The target is a DUF2642 domain-containing protein from Paenibacillus, or possibly one domain of it.

Target sequence: MSCKTQESLHDRAQRLLNQEALIVLGDDRELEGVILFMSSSCLVLRVCSDEVHLRVKIPFCKIREIFPGGGE

The starting design, an 80-residue minibinder: PHNLSGFSPKVQRLLRQAYRLIAQRRRKAAQGDKAAVDRLIEQILDLLFEAQREEQTPAAARRRDEILATMQRIFNAVNQ

This is the structural model for those sequences.
């Protein structure tokens, strides 16, 4: 967190809005999907690994890393 | 309008309240009240995710698709 204050998770999520992203949670679980919306405190993901494509709200405080979607 | 008539009465109430909060958010944003805008966005999200939970049963597959589409319309409206 403090070592990477120049680019926040919020800023990274902003760049990936409406694009595929890989969200790594603090417990190392991974969620892959499209970022549909973000607030100051959370993002909303359409989870692509789920049959029903539910929207999931993920608070930024639970996220460790956000990567661009690059999976095949 | 008929855009909510396919949902259960509970979900209709949740979505109507979400639309009322969107209008209130627009007014607070025009006033420059950023704290109120943030609070309203969180309330809108709470209502939407409660509505999504109400429509997750297998028997409600068509309503599930409709709730997801409605959530996207609301996300777009909040971004305005």
């Amino acid at each position: 967190m403090s070592c990477k204050t120049q680019e926040s998770l919020h800023d990274r999520a902003q760049r990936l809005l409406n694009q595929e992203a890989l969200i790594v949670l603090g417990d190392d679980r991974e969620l892959e999907g499209v970022i549909l919306f973000m607030s100051s405190s959370c993002l909303v993901l359409r989870v692509c690994s789920d049959e029903v494509h539910l929207r999931v709200k993920i608070p930024f405080c639970k996220i460790r890393e956000i990567f661009p979607g690059g999976g095949e | 309008p008929h855009n909510l008539s396919g949902f259960s009465p509970k979900v209709q109430r949740l979505l109507r309240q979400a639309y009322r909060l969107i209008a209130q958010r627009r007014r607070k944003a025009a006033q420059g009240d950023k704290a109120a805008v943030d609070r309203l966005i969180e309330q809108i999200l709470d209502l939407l995710f409660e509505a999504q939970r109400e429509e997750q049963t297998p028997a409600a597959a068509r309503r599930r698709d409709e709730i997801l589409a409605t959530m996207q319309r609301i996300f777009n409206a909040v971004n305005q």

The site spans strands carrying target L36, F37, V44 and R55 through K57, with neighboring loop residues S39 through S41 and L54. Binder helices 2 and 3 lie against it. All structures and binding effects are computed and have not been tested experimentally. Each round mutates the reference, the best binder design so far, and only a predicted improvement replaces it.

## Round 1: M71E

M71, on binder helix 3, packs against target R55. M71E is predicted to hurt binding. The glutamate forms a salt bridge with R55, but binder D46 and L45 lose target K57, and binder E42 loses its hydrogen bond to target S41. These losses may outweigh the new charge pair.

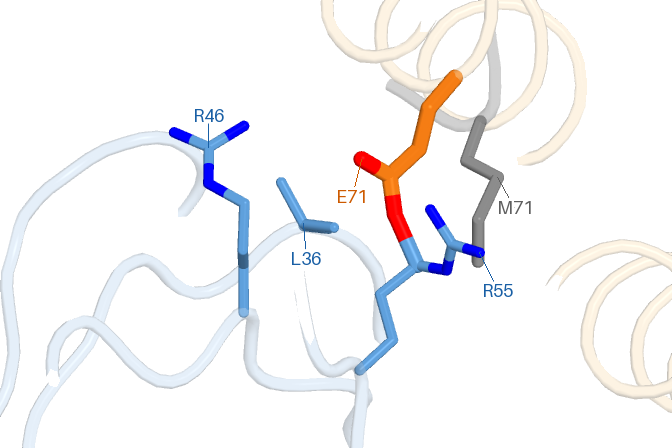
M71E near target L36, R46 and R55, with the old binder laid onto the new pose, the old side chain gray, the new one orange and target residues blue. Only one of the repeated predictions is pictured each time, with dashes for its possible hydrogen bonds; only those that persist from model to model count as bonds in the text.

## Round 2: R64M

R64, on helix 3, only grazes target L54. For R64M, the predicted call is far better, and it becomes the reference. The methionine packs against target R55 and the pose shifts: binder D65 forms salt bridges with target R46 and R55, while binder L68 moves off R55. Removing a positive charge near these arginines probably permits the new fit.

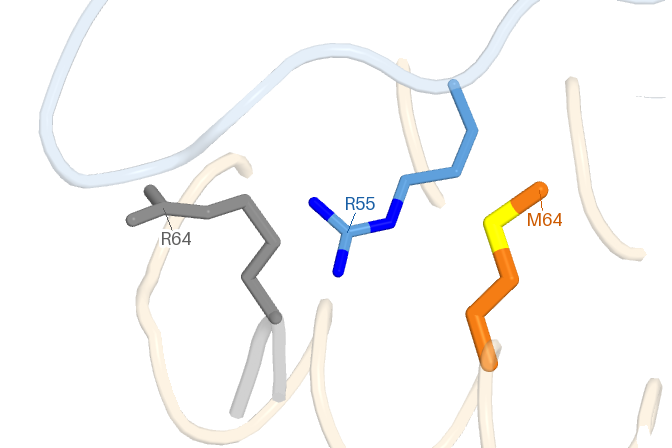
R64M beside target R55, with the old binder laid onto the new pose.

## Round 3: L68F

L68, on helix 3, now rests on target L36, F37 and V44. As a variant of the reference, L68F is a far weaker predicted binder. The phenylalanine contacts target R55 instead, suggesting that its ring does not fit the hydrophobic patch.

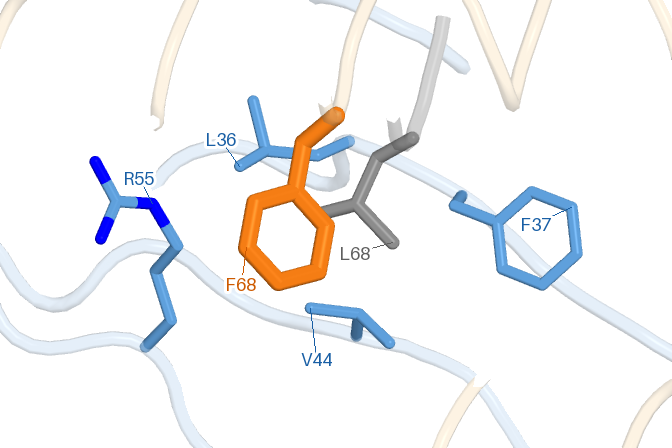
L68F with target L36, F37, V44 and R55.

## Round 4: D38E/M71F

D38, on helix 2, brushes target S40, and M71 now lies against target F37. The computed effect of D38E/M71F on binding is strongly unfavorable. The model yields no reliable pose, so contacts cannot show which mutation is responsible.

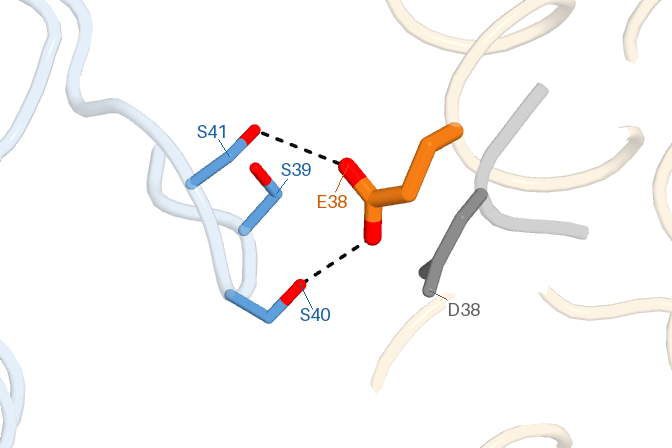
D38E near target S39, S40 and S41.

## Round 5: L15F/D38E

L15, on helix 1, has no consistent target contact, and D38 lies at the edge of target S40. The L15F/D38E variant's predicted affinity rises above the reference, and both mutations carry forward. E38 hydrogen-bonds to S40, F15 stays off the interface, and binder D46 loses its salt bridge to target K57. The hydrogen bond may help, but neither mutation is tested alone.

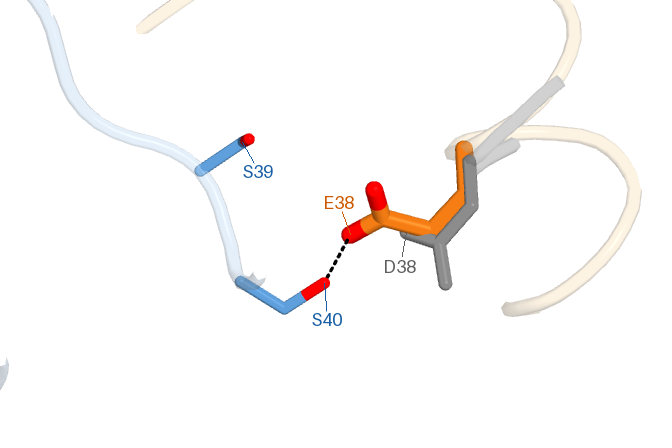
D38E beside target S39 and S40.

## Round 6: E38P/L45A

On helix 2, E38 hydrogen-bonds to target S40 and L45 packs against target F37. E38P/L45A is expected to hurt binding badly. The hydrogen bond and that packing both disappear, and binder I41 loses target S39. Alanine is probably too short to reach F37, and proline may also disturb the helix.

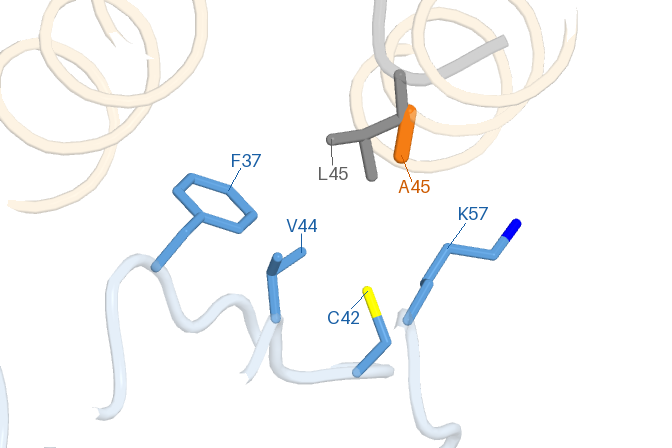
L45A with target F37, C42, V44 and K57.

## Round 7: Q72D/F75Y

On helix 3, Q72 contacts target L17 and F37 and hydrogen-bonds to the backbone of target M38, while F75 rests on target S39. For Q72D/F75Y, the modeled call is worse. D72 keeps only L17, and Y75 has no stable contact. The shorter aspartate probably cannot reach the backbone, though either mutation could contribute.

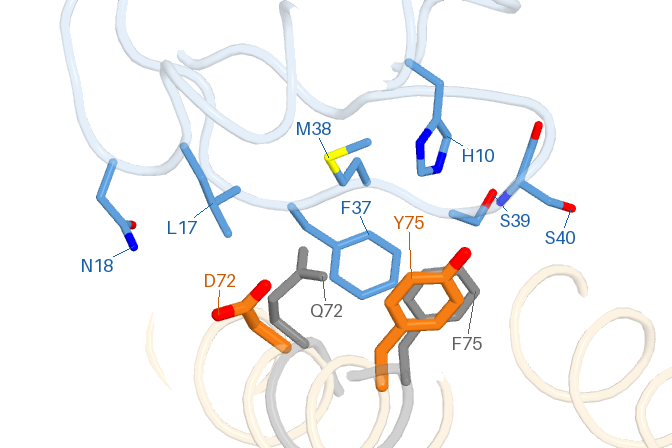
Q72D/F75Y near target L17, F37, M38 and S39.

## Round 8: Q52M/D65E

Q52, on helix 2, contacts target L54 and R55 and hydrogen-bonds to the R55 backbone. D65, on helix 3, pairs with target R46 and R55. Q52M/D65E is predicted to be a much weaker binder than the reference. E65 keeps both salt bridges and adds target L36, whereas M52 merely skims R55. The lost backbone hydrogen bond is a plausible cause, but is not isolated.

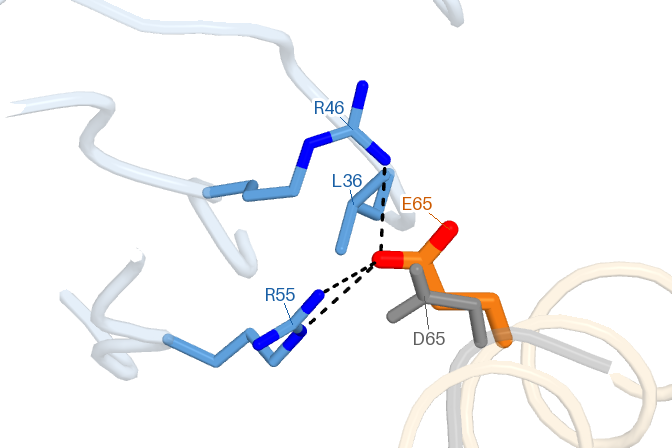
D65E with target L36, R46 and R55.

## Round 9: M64L

M64 lies against target R55. The predicted effect of M64L is unfavorable. Leucine packs against the same arginine, so the contacts do not explain the decline.

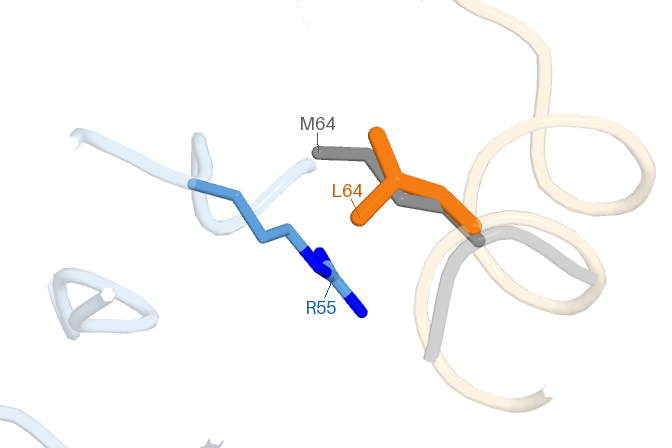
M64L beside target R55.

## Round 10: Q17R/R25M/E38D

Q17 and R25, on helix 1, make no lasting target contact, and E38 hydrogen-bonds to target S40. Modeled affinity for Q17R/R25M/E38D exceeds the reference, and all three mutations carry forward. The restored aspartate keeps the hydrogen bond, while R17 and M25 stay off the interface. The contacts leave the gain unexplained.

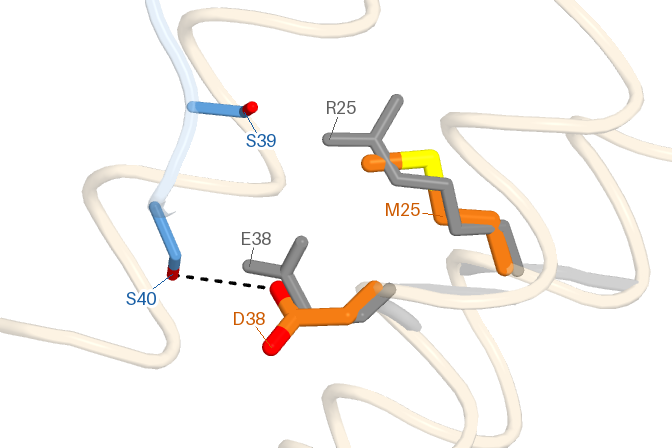
E38D and R25M, shown with target S39 and S40.

## Round 11: L68R

L68 covers target L36, F37 and V44. L68R is predicted to weaken binding sharply. The arginine keeps F37 and V44 but loses L36 and sits close to target R55, which binder M64 no longer contacts. Repulsion between the arginines is a likely reason.

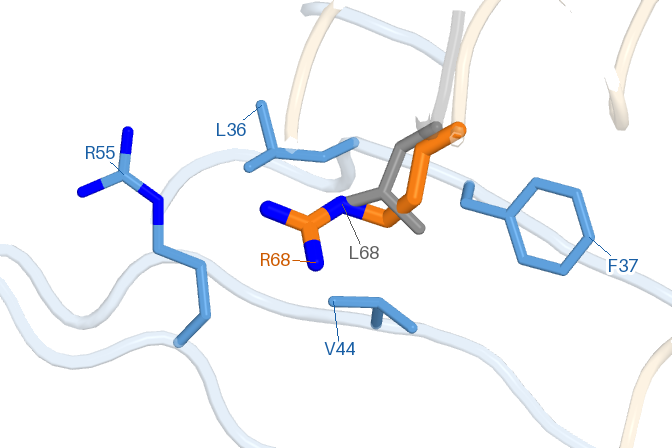
L68R with target L36, F37, V44 and R55.

## Round 12: F49L/Q52E/F75Y

F49, on helix 2, spans target V44, R55, V56 and K57. Q52 holds the target R55 backbone, and F75 touches target S39. For F49L/Q52E/F75Y, the computed call is worse. E52 keeps its hydrogen bond and adds a salt bridge to R55, Y75 hydrogen-bonds to the target S40 backbone, and binder L45 and D46 regain K57. However, L49 retains only R55. Losing the ring's broad packing may outweigh these gains, although the mutations are not separated.

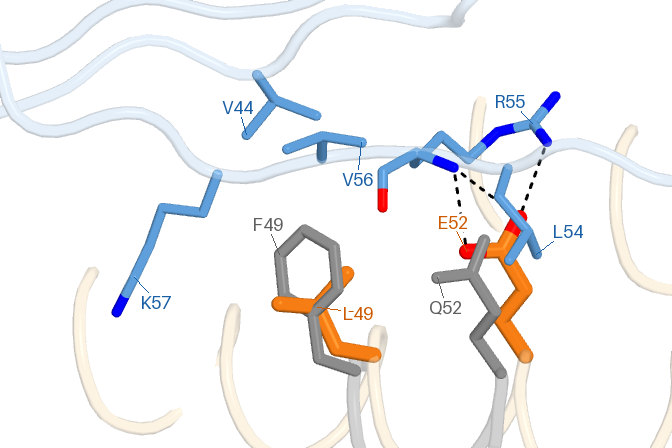
Q52E and F49L with target V44, L54, R55, V56 and K57.

## Round 13: D38L/M71F

D38 hydrogen-bonds to target S40, and M71 packs against target F37. D38L/M71F is a far weaker binder than the reference in the model. F71 still contacts F37, but leucine cannot make the hydrogen bond, and binder I41 loses target S39. Both variants containing M71F fare poorly, which casts suspicion on the ring, but both also alter position 38.

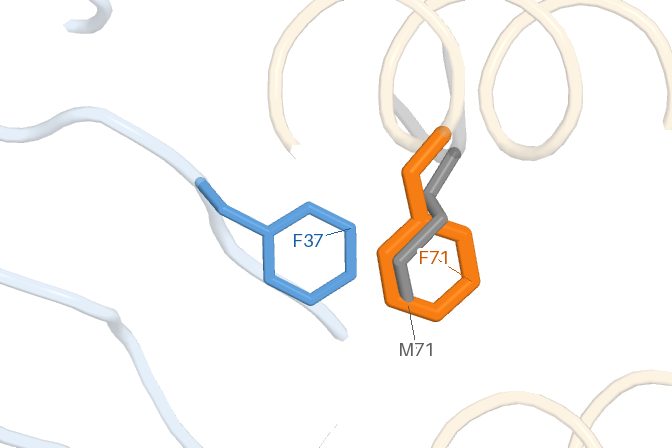
M71F beside target F37.

## Round 14: L68M

L68 sits on target L36, F37 and V44. The predicted effect of L68M is about neutral, so leucine stays. Methionine keeps all three contacts, consistent with a patch that suits aliphatic side chains of this size.

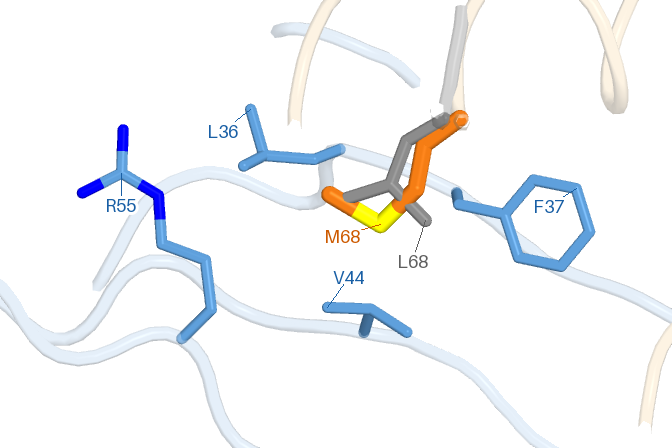
L68M with target L36, F37, V44 and R55.

## Round 15: Q72P

Q72 touches target L17 and F37 and bonds to the target M38 backbone. The Q72P variant's predicted affinity sinks far below the reference. Proline holds none of these contacts; it lacks the side-chain amide and probably distorts helix 3.

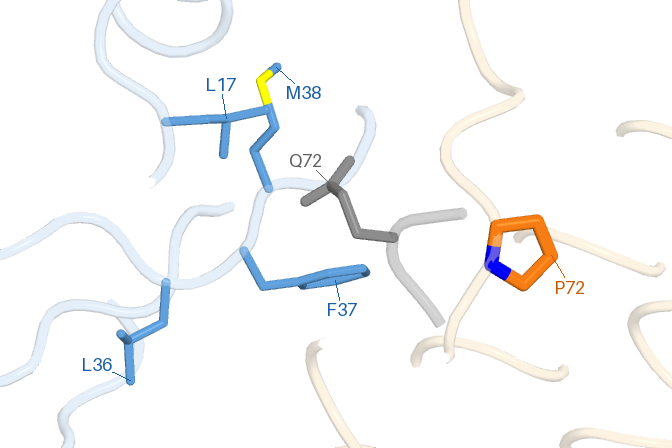
Q72P near target L17, L36, F37 and M38.

## Round 16: L45M/A61M

L45 packs against target F37, and A61, on helix 3, makes only slight contact with target R55. L45M/A61M is expected to leave binding about the same and is not kept. M45 adds target C42 and K57, and M61 packs against R55, so more contact does not necessarily improve the prediction.

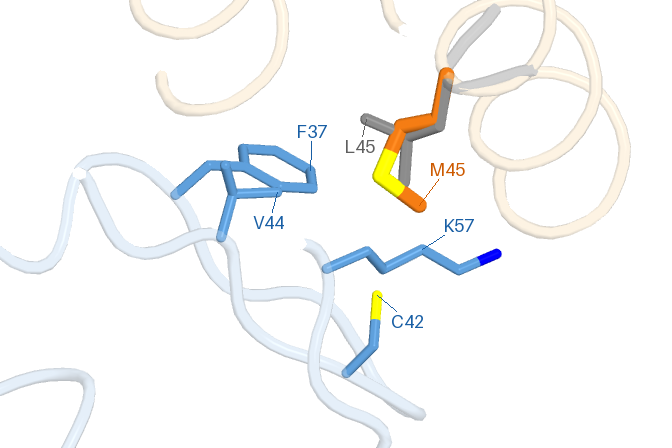
L45M with target F37, C42, V44 and K57.

## Final design and target preferences

The best design comes from round 10 and differs from the start by L15F/Q17R/R25M/R64M. Its modeled interface is confident, and it is predicted to bind far better than the starting design.

Final sequence: PHNLSGFSPKVQRLFRRAYRLIAQMRRKAAQGDKAAVDRLIEQILDLLFEAQREEQTPAAARRMDEILATMQRIFNAVNQ

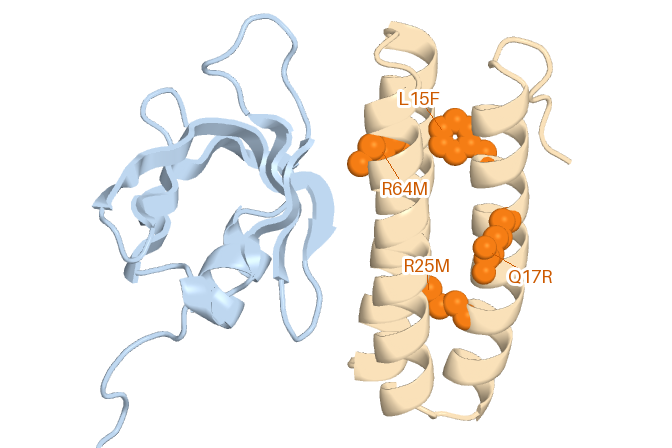
The final complex, with the target pale blue, the binder pale orange and side chains that differ from the start as orange spheres.

The predictions favor hydrophobic coverage of the target's strands: leucine or methionine at binder position 68 over target L36, F37 and V44, and binder I41, L45 and M71 around target F37. Binder F49 extends this coverage toward target K57. Beside target R55, methionine is preferred to arginine or leucine at binder position 64, with binder D65 supplying the opposite charge.

The favored polar contacts run from binder Q52 and Q72 to the backbones of target R55 and M38, and from aspartate or glutamate at binder position 38 to target S40. Support for positions 38, 45, 49 and 52 comes only from combined mutations. The predictions argue against positive charge near target R55, an aromatic ring at binder position 68, proline in the contacting helices, and new salt bridges gained at the expense of existing packing.